The starting design was a 115-residue nanobody (VHH) sitting against a mostly helical face of an acyl carrier protein from Arenibacter. Every structure and outcome described here was computed, and nothing was measured.

Target sequence: MKESIIQFIKSEISNKKLEDINGDEMLFDSGIIDSLGIMRLIAFIENESQEKIPYQDLTVENFSTVNRIVAYLSHKS

Starting nanobody: QVQLVESGGGLVQAGGSLRLSCAASGFTISNAYMAWYRQAPGKEREWVAAIMAIRDDTKYADSVKGRFTISRDNAKNTVYLQMNSLKPEDTAVYYCYVLGSGFYWGQGTQVTVSA

Here is the predicted structure of the unmutated complex.
């Protein structure tokens, strides 16, 4: 899941050519993701997991880095 | 630069109504996730309502369903929270929140509901 999220960000969202994305890098502060980008990433995750993400879970704690997104997804039931 | 400015709070009697506004700048609300949160003294911040504008979809906390309505005006780049049938337990600071080009909070607006 982590690798697929990174590849999706690199290929479909980022305007930069990125060799790597650190799992702890702040996605928005670095300019990797903008508002349309985060909406596309959410849709990608929902499609891959076959589950909707509850709107109350769209928080900085859950979505600010790749590692936080992966941790969030691993704790969903 | 993203900026969120809340307004419309105040003192109201139980059973009354208020409309909160969140004026946004630095992004267009038509592509954003925007939400209202509230925090009463000594309590954790609580999610209240949200609009996912690109999906044209709204969601509400169970405690406010049927009483509160989130809406938007794209021309004014503003999101609203219509609060009806207010109760003393709705007393809190209400914060506008956006997930867009980052995670942003407004300064908050106080809502006080007297018995």
């Amino acid at each position: 899941m982590k690798e697929s999220i990174i590849q999706f960000i690199k290929s479909e969202i980022s305007n930069k050519k990125l060799e790597d994305i650190n799992g702890d890098e702040m996605l928005f502060d670095s300019g990797i993701i903008d508002s349309l980008g985060i909406m596309r990433l959410i849709a990608f995750i929902e499609n891959e997991s076959q589950e909707k993400i509850p709107y109350q879970d769209l928080t900085v704690e859950n979505f600010s880095t790749v590692n936080r997104i992966v941790a969030y997804l691993s704790h969903k039931s | 630069q993203v900026q969120l400015v809340e307004s419309g709070g105040g003192l109201v009697q139980a059973g009354g109504s208020l409309r909160l506004s969140c004026a946004a700048s630095g992004f267009t609300i038509s592509n954003a996730y925007m939400a209202w949160y509230r925090q009463a003294p000594g309590k954790e911040r609580e999610w209240v309502a949200a609009i996912m504008a690109i999906r044209d979809d709204t969601k509400y906390a169970d405690s406010v369903k049927g009483r509160f309505t989130i809406s938007r005006d794209n021309a004014k780049n503003t999101v609203y929270l219509q609060m009806n049938s207010l109760k003393p337990e709705d007393t809190a600071v209400y914060y506008c929140y956006v997930l867009g080009s980052g995670f942003y909070w407004g300064q908050g607006t106080q809502v006080t509901v007297s018995a």

Numbering runs sequentially along each chain, with no antibody scheme, and all mutations are in the binder. Binder residues Y33, W47, A50, M52, D57 and K59 gathered around target Y55, while binder R55 formed a salt bridge with target E46. In CDR3, Y97 hydrogen-bonded to the backbone of target L58, and binder L99 and F103 covered a largely hydrophobic patch around target F28.

## Variant 1: D57→F/Y97→R/F103→Q

This triple mutation came out far behind the starting design in the prediction. D57 had hydrogen-bonded to target Y55, binder Y97 to the backbone of target L58, and binder F103 had rested on target F28, T59, V60, F63 and S64. The variant could not be placed reliably, and the blame cannot be divided among the three changes. The starting design remained the baseline.

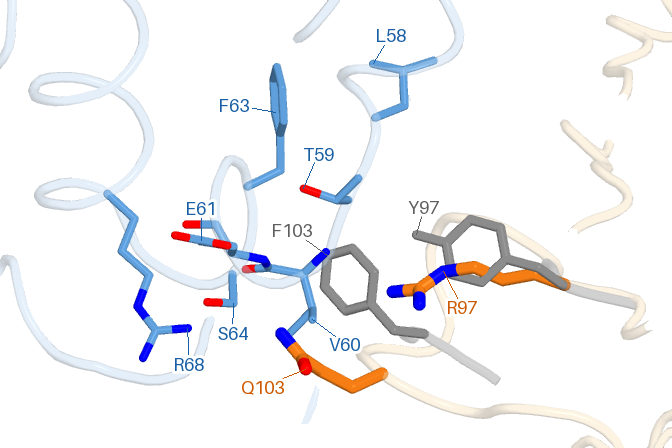
F103→Q and Y97→R laid onto the baseline pose near target L58, V60 and F63, with old side chains gray, new ones orange and target residues blue. The close-ups each come from a single predicted structure, whose polar contacts are dashed; the text follows the consensus of the predictions, so the two can differ.

## Variant 2: Y97→W

Y97→W alone also fell far behind in the prediction, with no dependable pose. Tryptophan keeps this CDR3 position aromatic but is larger and lacks the hydroxyl, so it may have been unable to reproduce tyrosine's hydrogen bond to the backbone of target L58.

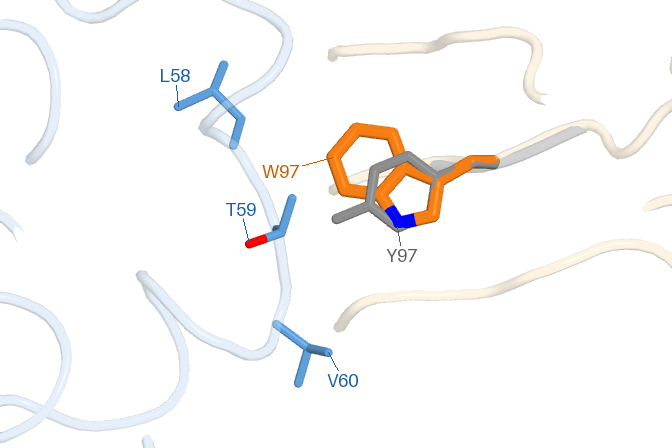
Y97→W overlaid on the baseline pose beside target L58, T59 and V60.

## Variant 3: N31→E/A50→I/S101→Y

The prediction put these three mutations, one per CDR, far behind the baseline. N31 had touched target L36, binder A50 had sat against target Y55, and binder S101 had only grazed target F28, D34 and S35. A branched isoleucine could crowd target Y55, but with three changes and no trustworthy pose, that is conjecture.

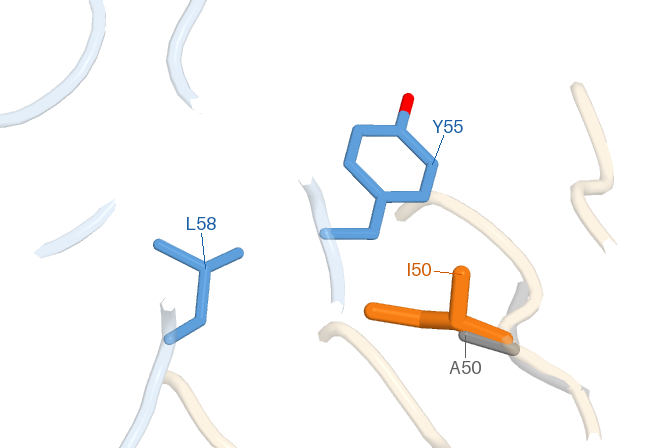
A50→I placed on the baseline pose, with target Y55 and L58.

## Variant 4: G102→K

G102→K came out about level in the prediction and was not kept. The CDR3 glycine had brushed target F28, and lysine made similarly faint contact with target F28 and D29. Binder Y97 switched its hydrogen bond from the backbone of target L58 to that of V60, while binder F103 lost its packing against target F28 and T59. The loop apparently adjusted at little net cost.

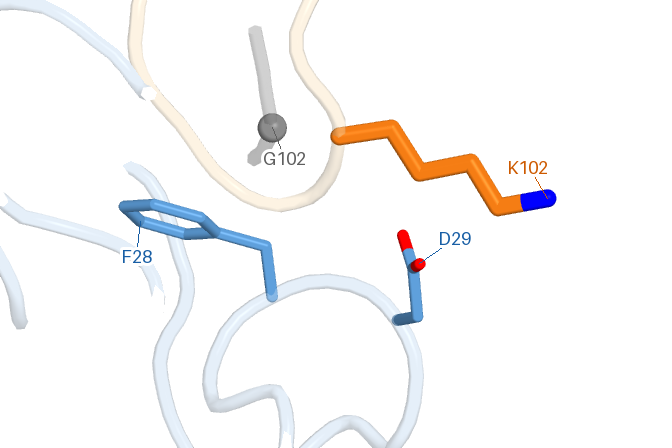
G102→K next to target F28 and D29.

## Variant 5: L99→T/G102→R/F103→Y

Together, these CDR3 mutations finished far behind in the prediction and left the pose uncertain. L99 had packed against target F28 and I38, and binder G102 and F103 had also bordered target F28. Threonine, arginine and tyrosine all add polarity, which plausibly suits this greasy patch poorly, though none was tested alone.

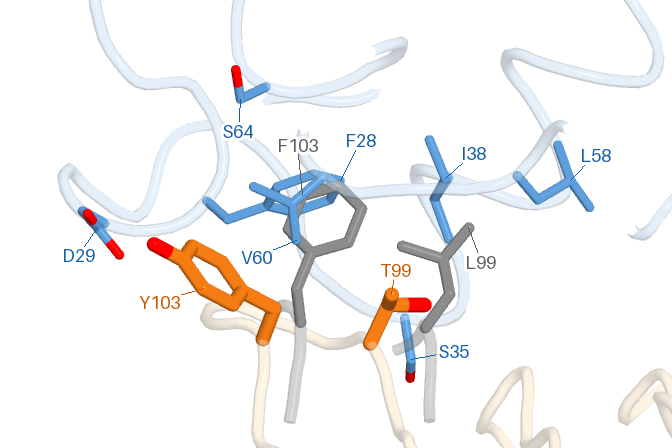
F103→Y and L99→T among target F28, I38, V60 and S64.

## Variant 6: S101→P

With S101→P, the design came out far ahead in the prediction and became the baseline. Serine had skimmed target F28, D34 and S35, and proline only skimmed F28 and S35. The gain appeared next door, where binder G100 formed a backbone-to-backbone hydrogen bond with target S35. Proline restricts backbone rotation, so it may have held CDR3 in a shape suited to that bond.

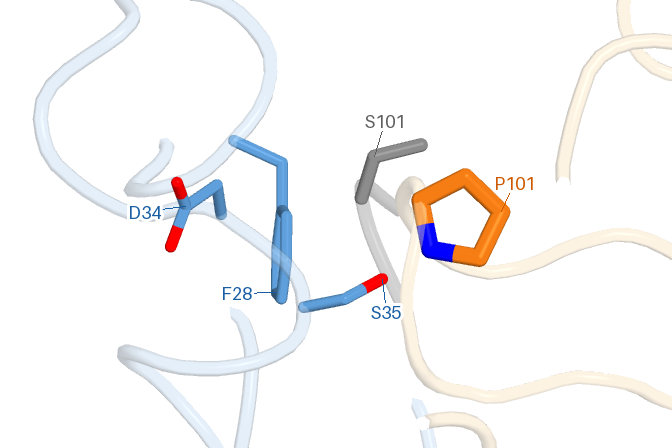
S101→P beside target F28, D34 and S35.

## Variant 7: Y33→L

On the new baseline, Y33→L landed far behind in the prediction. The CDR1 tyrosine had packed against target Y55 and L58 and hydrogen-bonded to the backbone of target Y55. Leucine is smaller and cannot make that bond, but without a reliable pose, the cause of the loss in this sequence background is unclear.

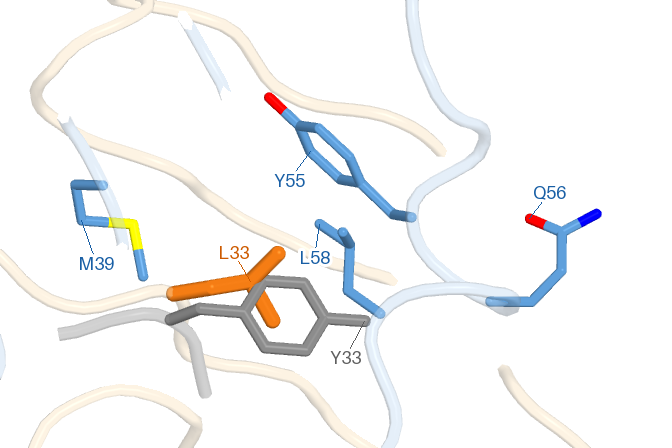
Y33→L with target M39, Y55, Q56 and L58.

## Variant 8: M52→L

M52→L left the design far behind in the prediction. Leucine at this CDR2 position still lay against target M39 and Y55, as methionine had, so the contacts do not explain the drop. Methionine's flexible, unbranched chain may simply fit the space better.

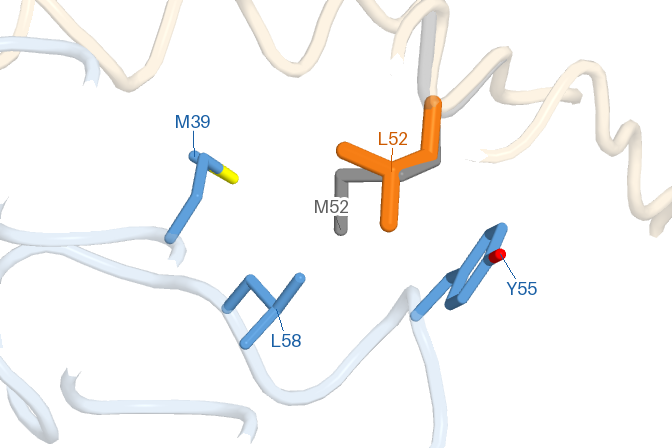
M52→L near target M39, Y55 and L58.

## Variant 9: G100→E

In the prediction, G100→E trailed far behind the baseline. The glycine backbone had been hydrogen-bonded to target S35, and the glutamate variant found no convincing placement. A side chain here may obstruct that close approach or disfavor a backbone conformation that glycine adopts easily.

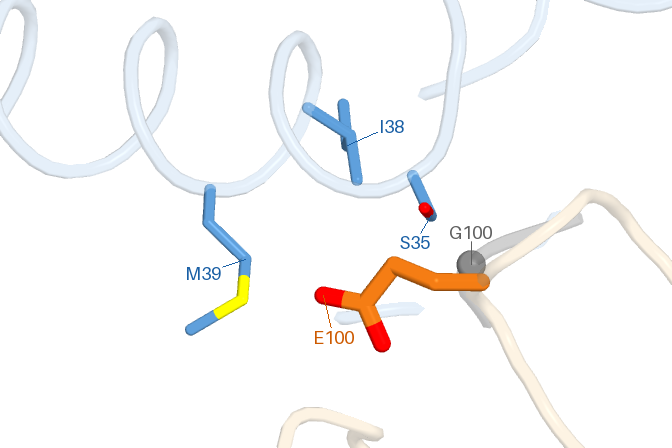
G100→E beside target S35, I38 and M39.

## Variant 10: Y33→N/K59→A/G100→V

This combination came out far behind in the prediction, with its pose unresolved. It shortened Y33 and K59, both of which had leaned on target Y55, and put a branched residue where binder G100 had bonded to target S35. Any of these changes could have contributed.

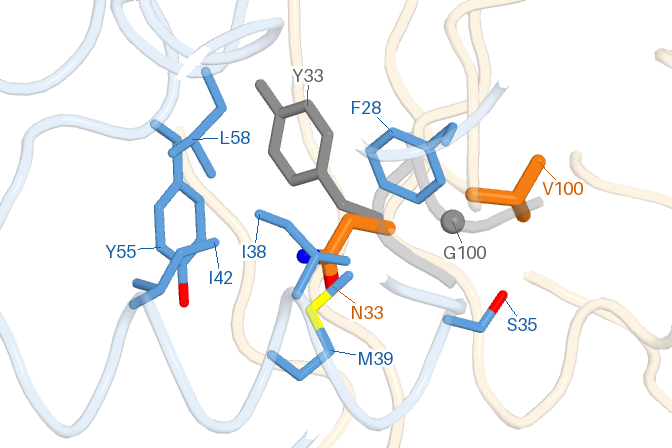
Y33→N and G100→V laid onto the baseline pose, with target S35, M39, Y55 and L58.

## Variant 11: G102→L

G102→L ended far behind in the prediction. Glycine had made only glancing contact with target F28, and the leucine variant had no dependable pose. Because lysine was tolerated earlier, bulk alone is a poor explanation. The shape of leucine or the new neighboring P101 might matter, but the contacts do not settle it.

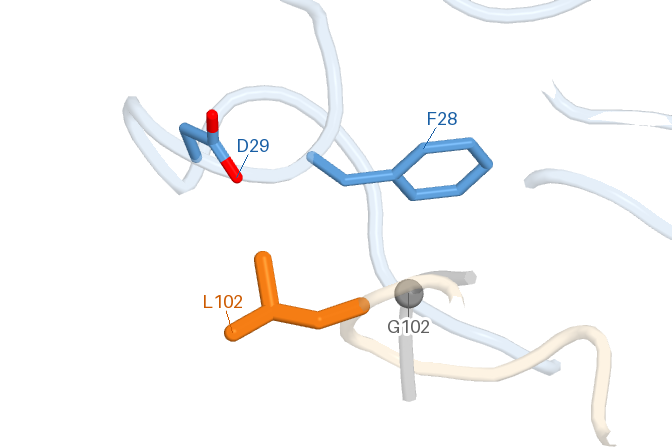
G102→L near target F28 and D29.

## Variant 12: G100→D

The prediction placed G100→D far behind as well. Aspartate is shorter than glutamate, yet it too left no reliable pose where glycine had bonded to target S35. This fits a need for glycine, although both single substitutions were acidic, so charge could also be involved.

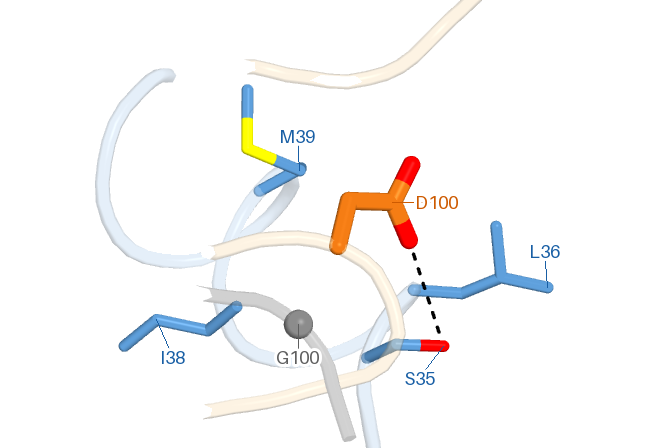
G100→D with target S35, L36, I38 and M39.

## Variant 13: D57→V

D57→V dropped far behind in the prediction. The CDR2 aspartate had both packed against and hydrogen-bonded to target Y55, whereas the valine variant could not be positioned with confidence. Valine's side chain cannot accept a hydrogen bond, suggesting that this tyrosine favors a polar partner here.

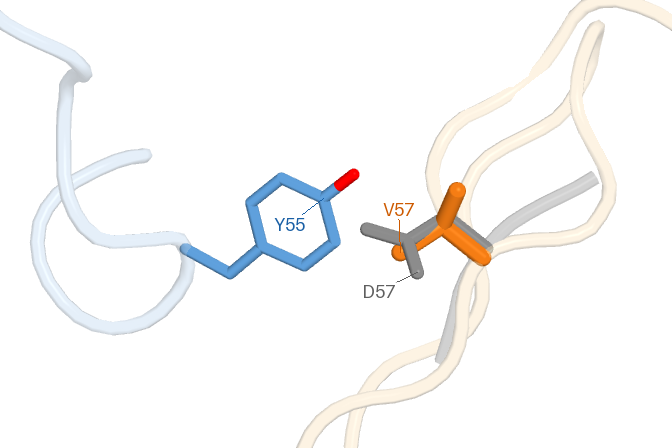
D57→V overlaid on the baseline pose beside target Y55.

## Variant 14: P101→N

P101→N came out behind in the prediction. Asparagine kept proline's light contact with target F28 and S35, but binder L99 stopped packing against target L58. That is consistent with proline acting through the shape of the loop and the placement of its neighbors.

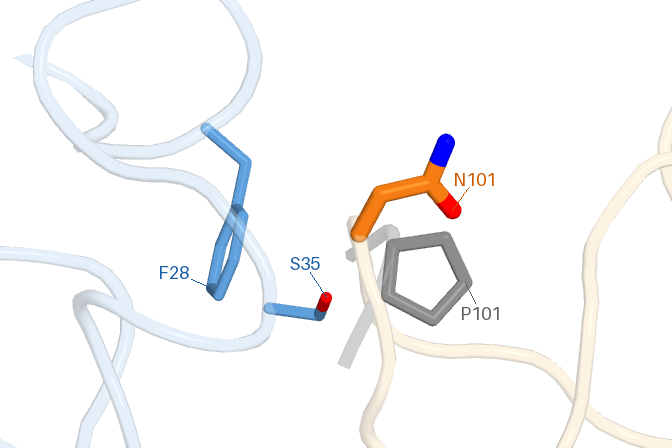
P101→N next to target F28 and S35.

## Variant 15: Y33→R/R55→H/G102→D

These three mutations sent the design far behind in the prediction, with no credible pose. Y33→R brought a charge to a position packed against target Y55 and L58, R55→H replaced the salt-bridge partner of target E46, and G102→D put an acid near target F28. Their separate effects are unknown.

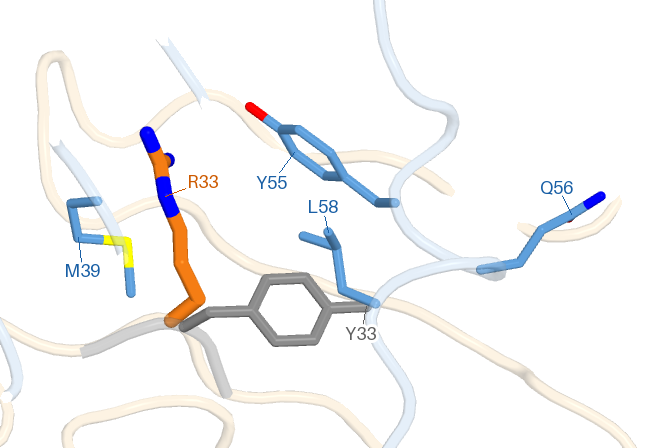
Y33→R placed on the baseline pose among target M39, Y55, Q56 and L58.

## Variant 16: A53→V

A53→V moved ahead in the prediction and joined P101 in the baseline. Neither alanine nor valine made steady contact with the target, so the contacts offer no explanation. Valine might support the CDR2 conformation next to binder M52.

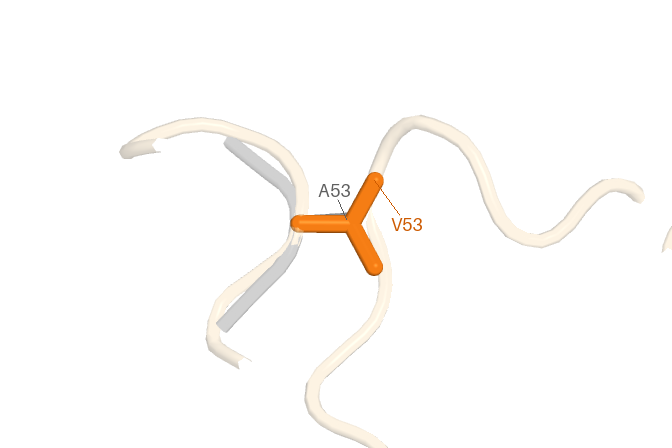
A53→V, with no target residue close enough to be drawn.

## Variant 17: N31→S/A32→S/I54→Y

This set fell behind the updated baseline in the prediction. Binder position 31 kept a backbone hydrogen bond to target S35, position 32 still grazed target S35 and M39, and position 54 still rested on target M39. Binder R55 even gained a hydrogen bond to target Y55, so the contacts do not account for the loss.

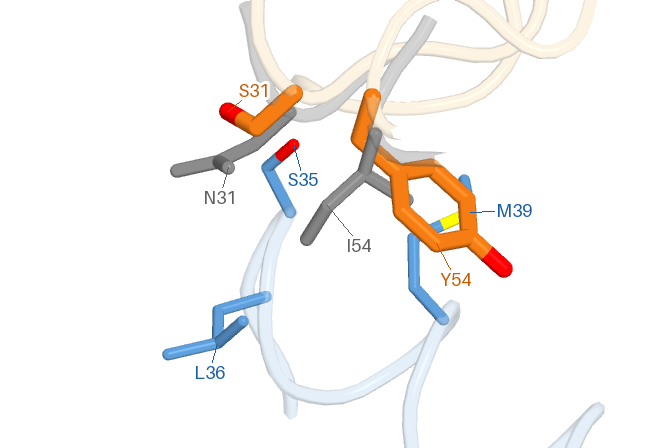
N31→S and I54→Y with target S35, L36 and M39.

## Variant 18: A32→S/Y33→L/T58→S

The prediction put this trio ahead, and all three mutations entered the baseline. L33 kept the packing against target Y55 and L58 without tyrosine's hydrogen bond. Binder S32 brushed target M39 but no longer S35, and binder position 58 had no steady contact before or after. At target S35, binder N31 traded a backbone hydrogen bond for packing and binder G100 gained a backbone hydrogen bond. Binder W47 lost its packing against target Y55.

Y33→L alone had been far behind, so its effect apparently depends on context. S32, S58 or the previously added V53 may have helped the binder accommodate it, but no variant separated their roles.

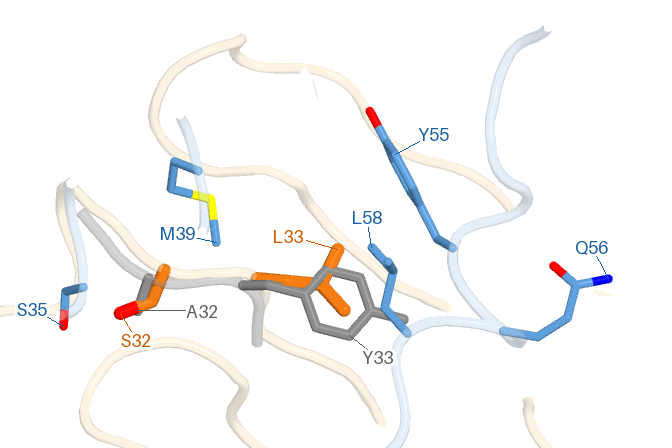
Y33→L and A32→S near target S35, M39, Y55 and L58.

## Variant 19: M52→W

M52→W came out far behind in the prediction. Tryptophan retained contact with target M39 and Y55 and also reached I42. However, binder N31 lost its packing against target S35, as did binder L99 against target I38, while binder R55 no longer sat near the like-charged target K52. The large ring may have shifted the interface, again suggesting that methionine fits this space better.

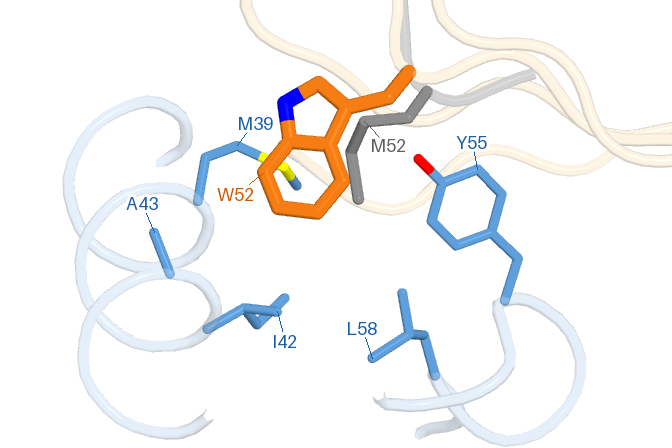
M52→W among target M39, I42, Y55 and L58.

## The resulting design

The best design was variant 18, carrying A32→S/Y33→L/A53→V/T58→S/S101→P. It came out far ahead of the start in the prediction, with a confidently modelled interface.

Final sequence: QVQLVESGGGLVQAGGSLRLSCAASGFTISNSLMAWYRQAPGKEREWVAAIMVIRDDSKYADSVKGRFTISRDNAKNTVYLQMNSLKPEDTAVYYCYVLGPGFYWGQGTQVTVSA

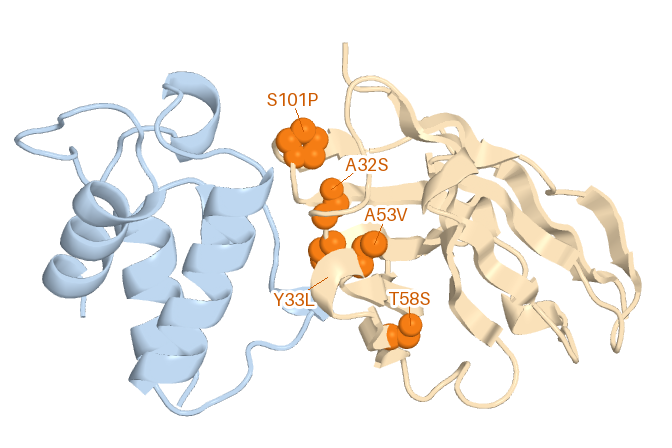
The whole final complex, with the target pale blue, the binder pale orange and side chains that differ from the start as orange spheres.

The predictions favor a binder that surrounds target Y55 with a small A50, a flexible M52, a hydrogen-bonding D57 and the long side chain of K59. Binder position 33 completes that site with tyrosine or, in the final background, leucine, and binder R55 supplies a positive charge for target E46.

In CDR3, they favor hydrophobic L99 and F103 over the patch around target F28, and tyrosine at 97 for the backbone of target L58. Glycine at 100 followed by proline goes with backbone hydrogen bonding to target S35, and that proline gave the only large single-step gain.

The changes to avoid in the binder, going by the predictions, are leucine or tryptophan at 52, valine at 57, tryptophan at 97, acidic residues at 100, asparagine at 101 and leucine at 102. Extra contacts alone did not put a design ahead, so each side chain is best judged together with its neighbors.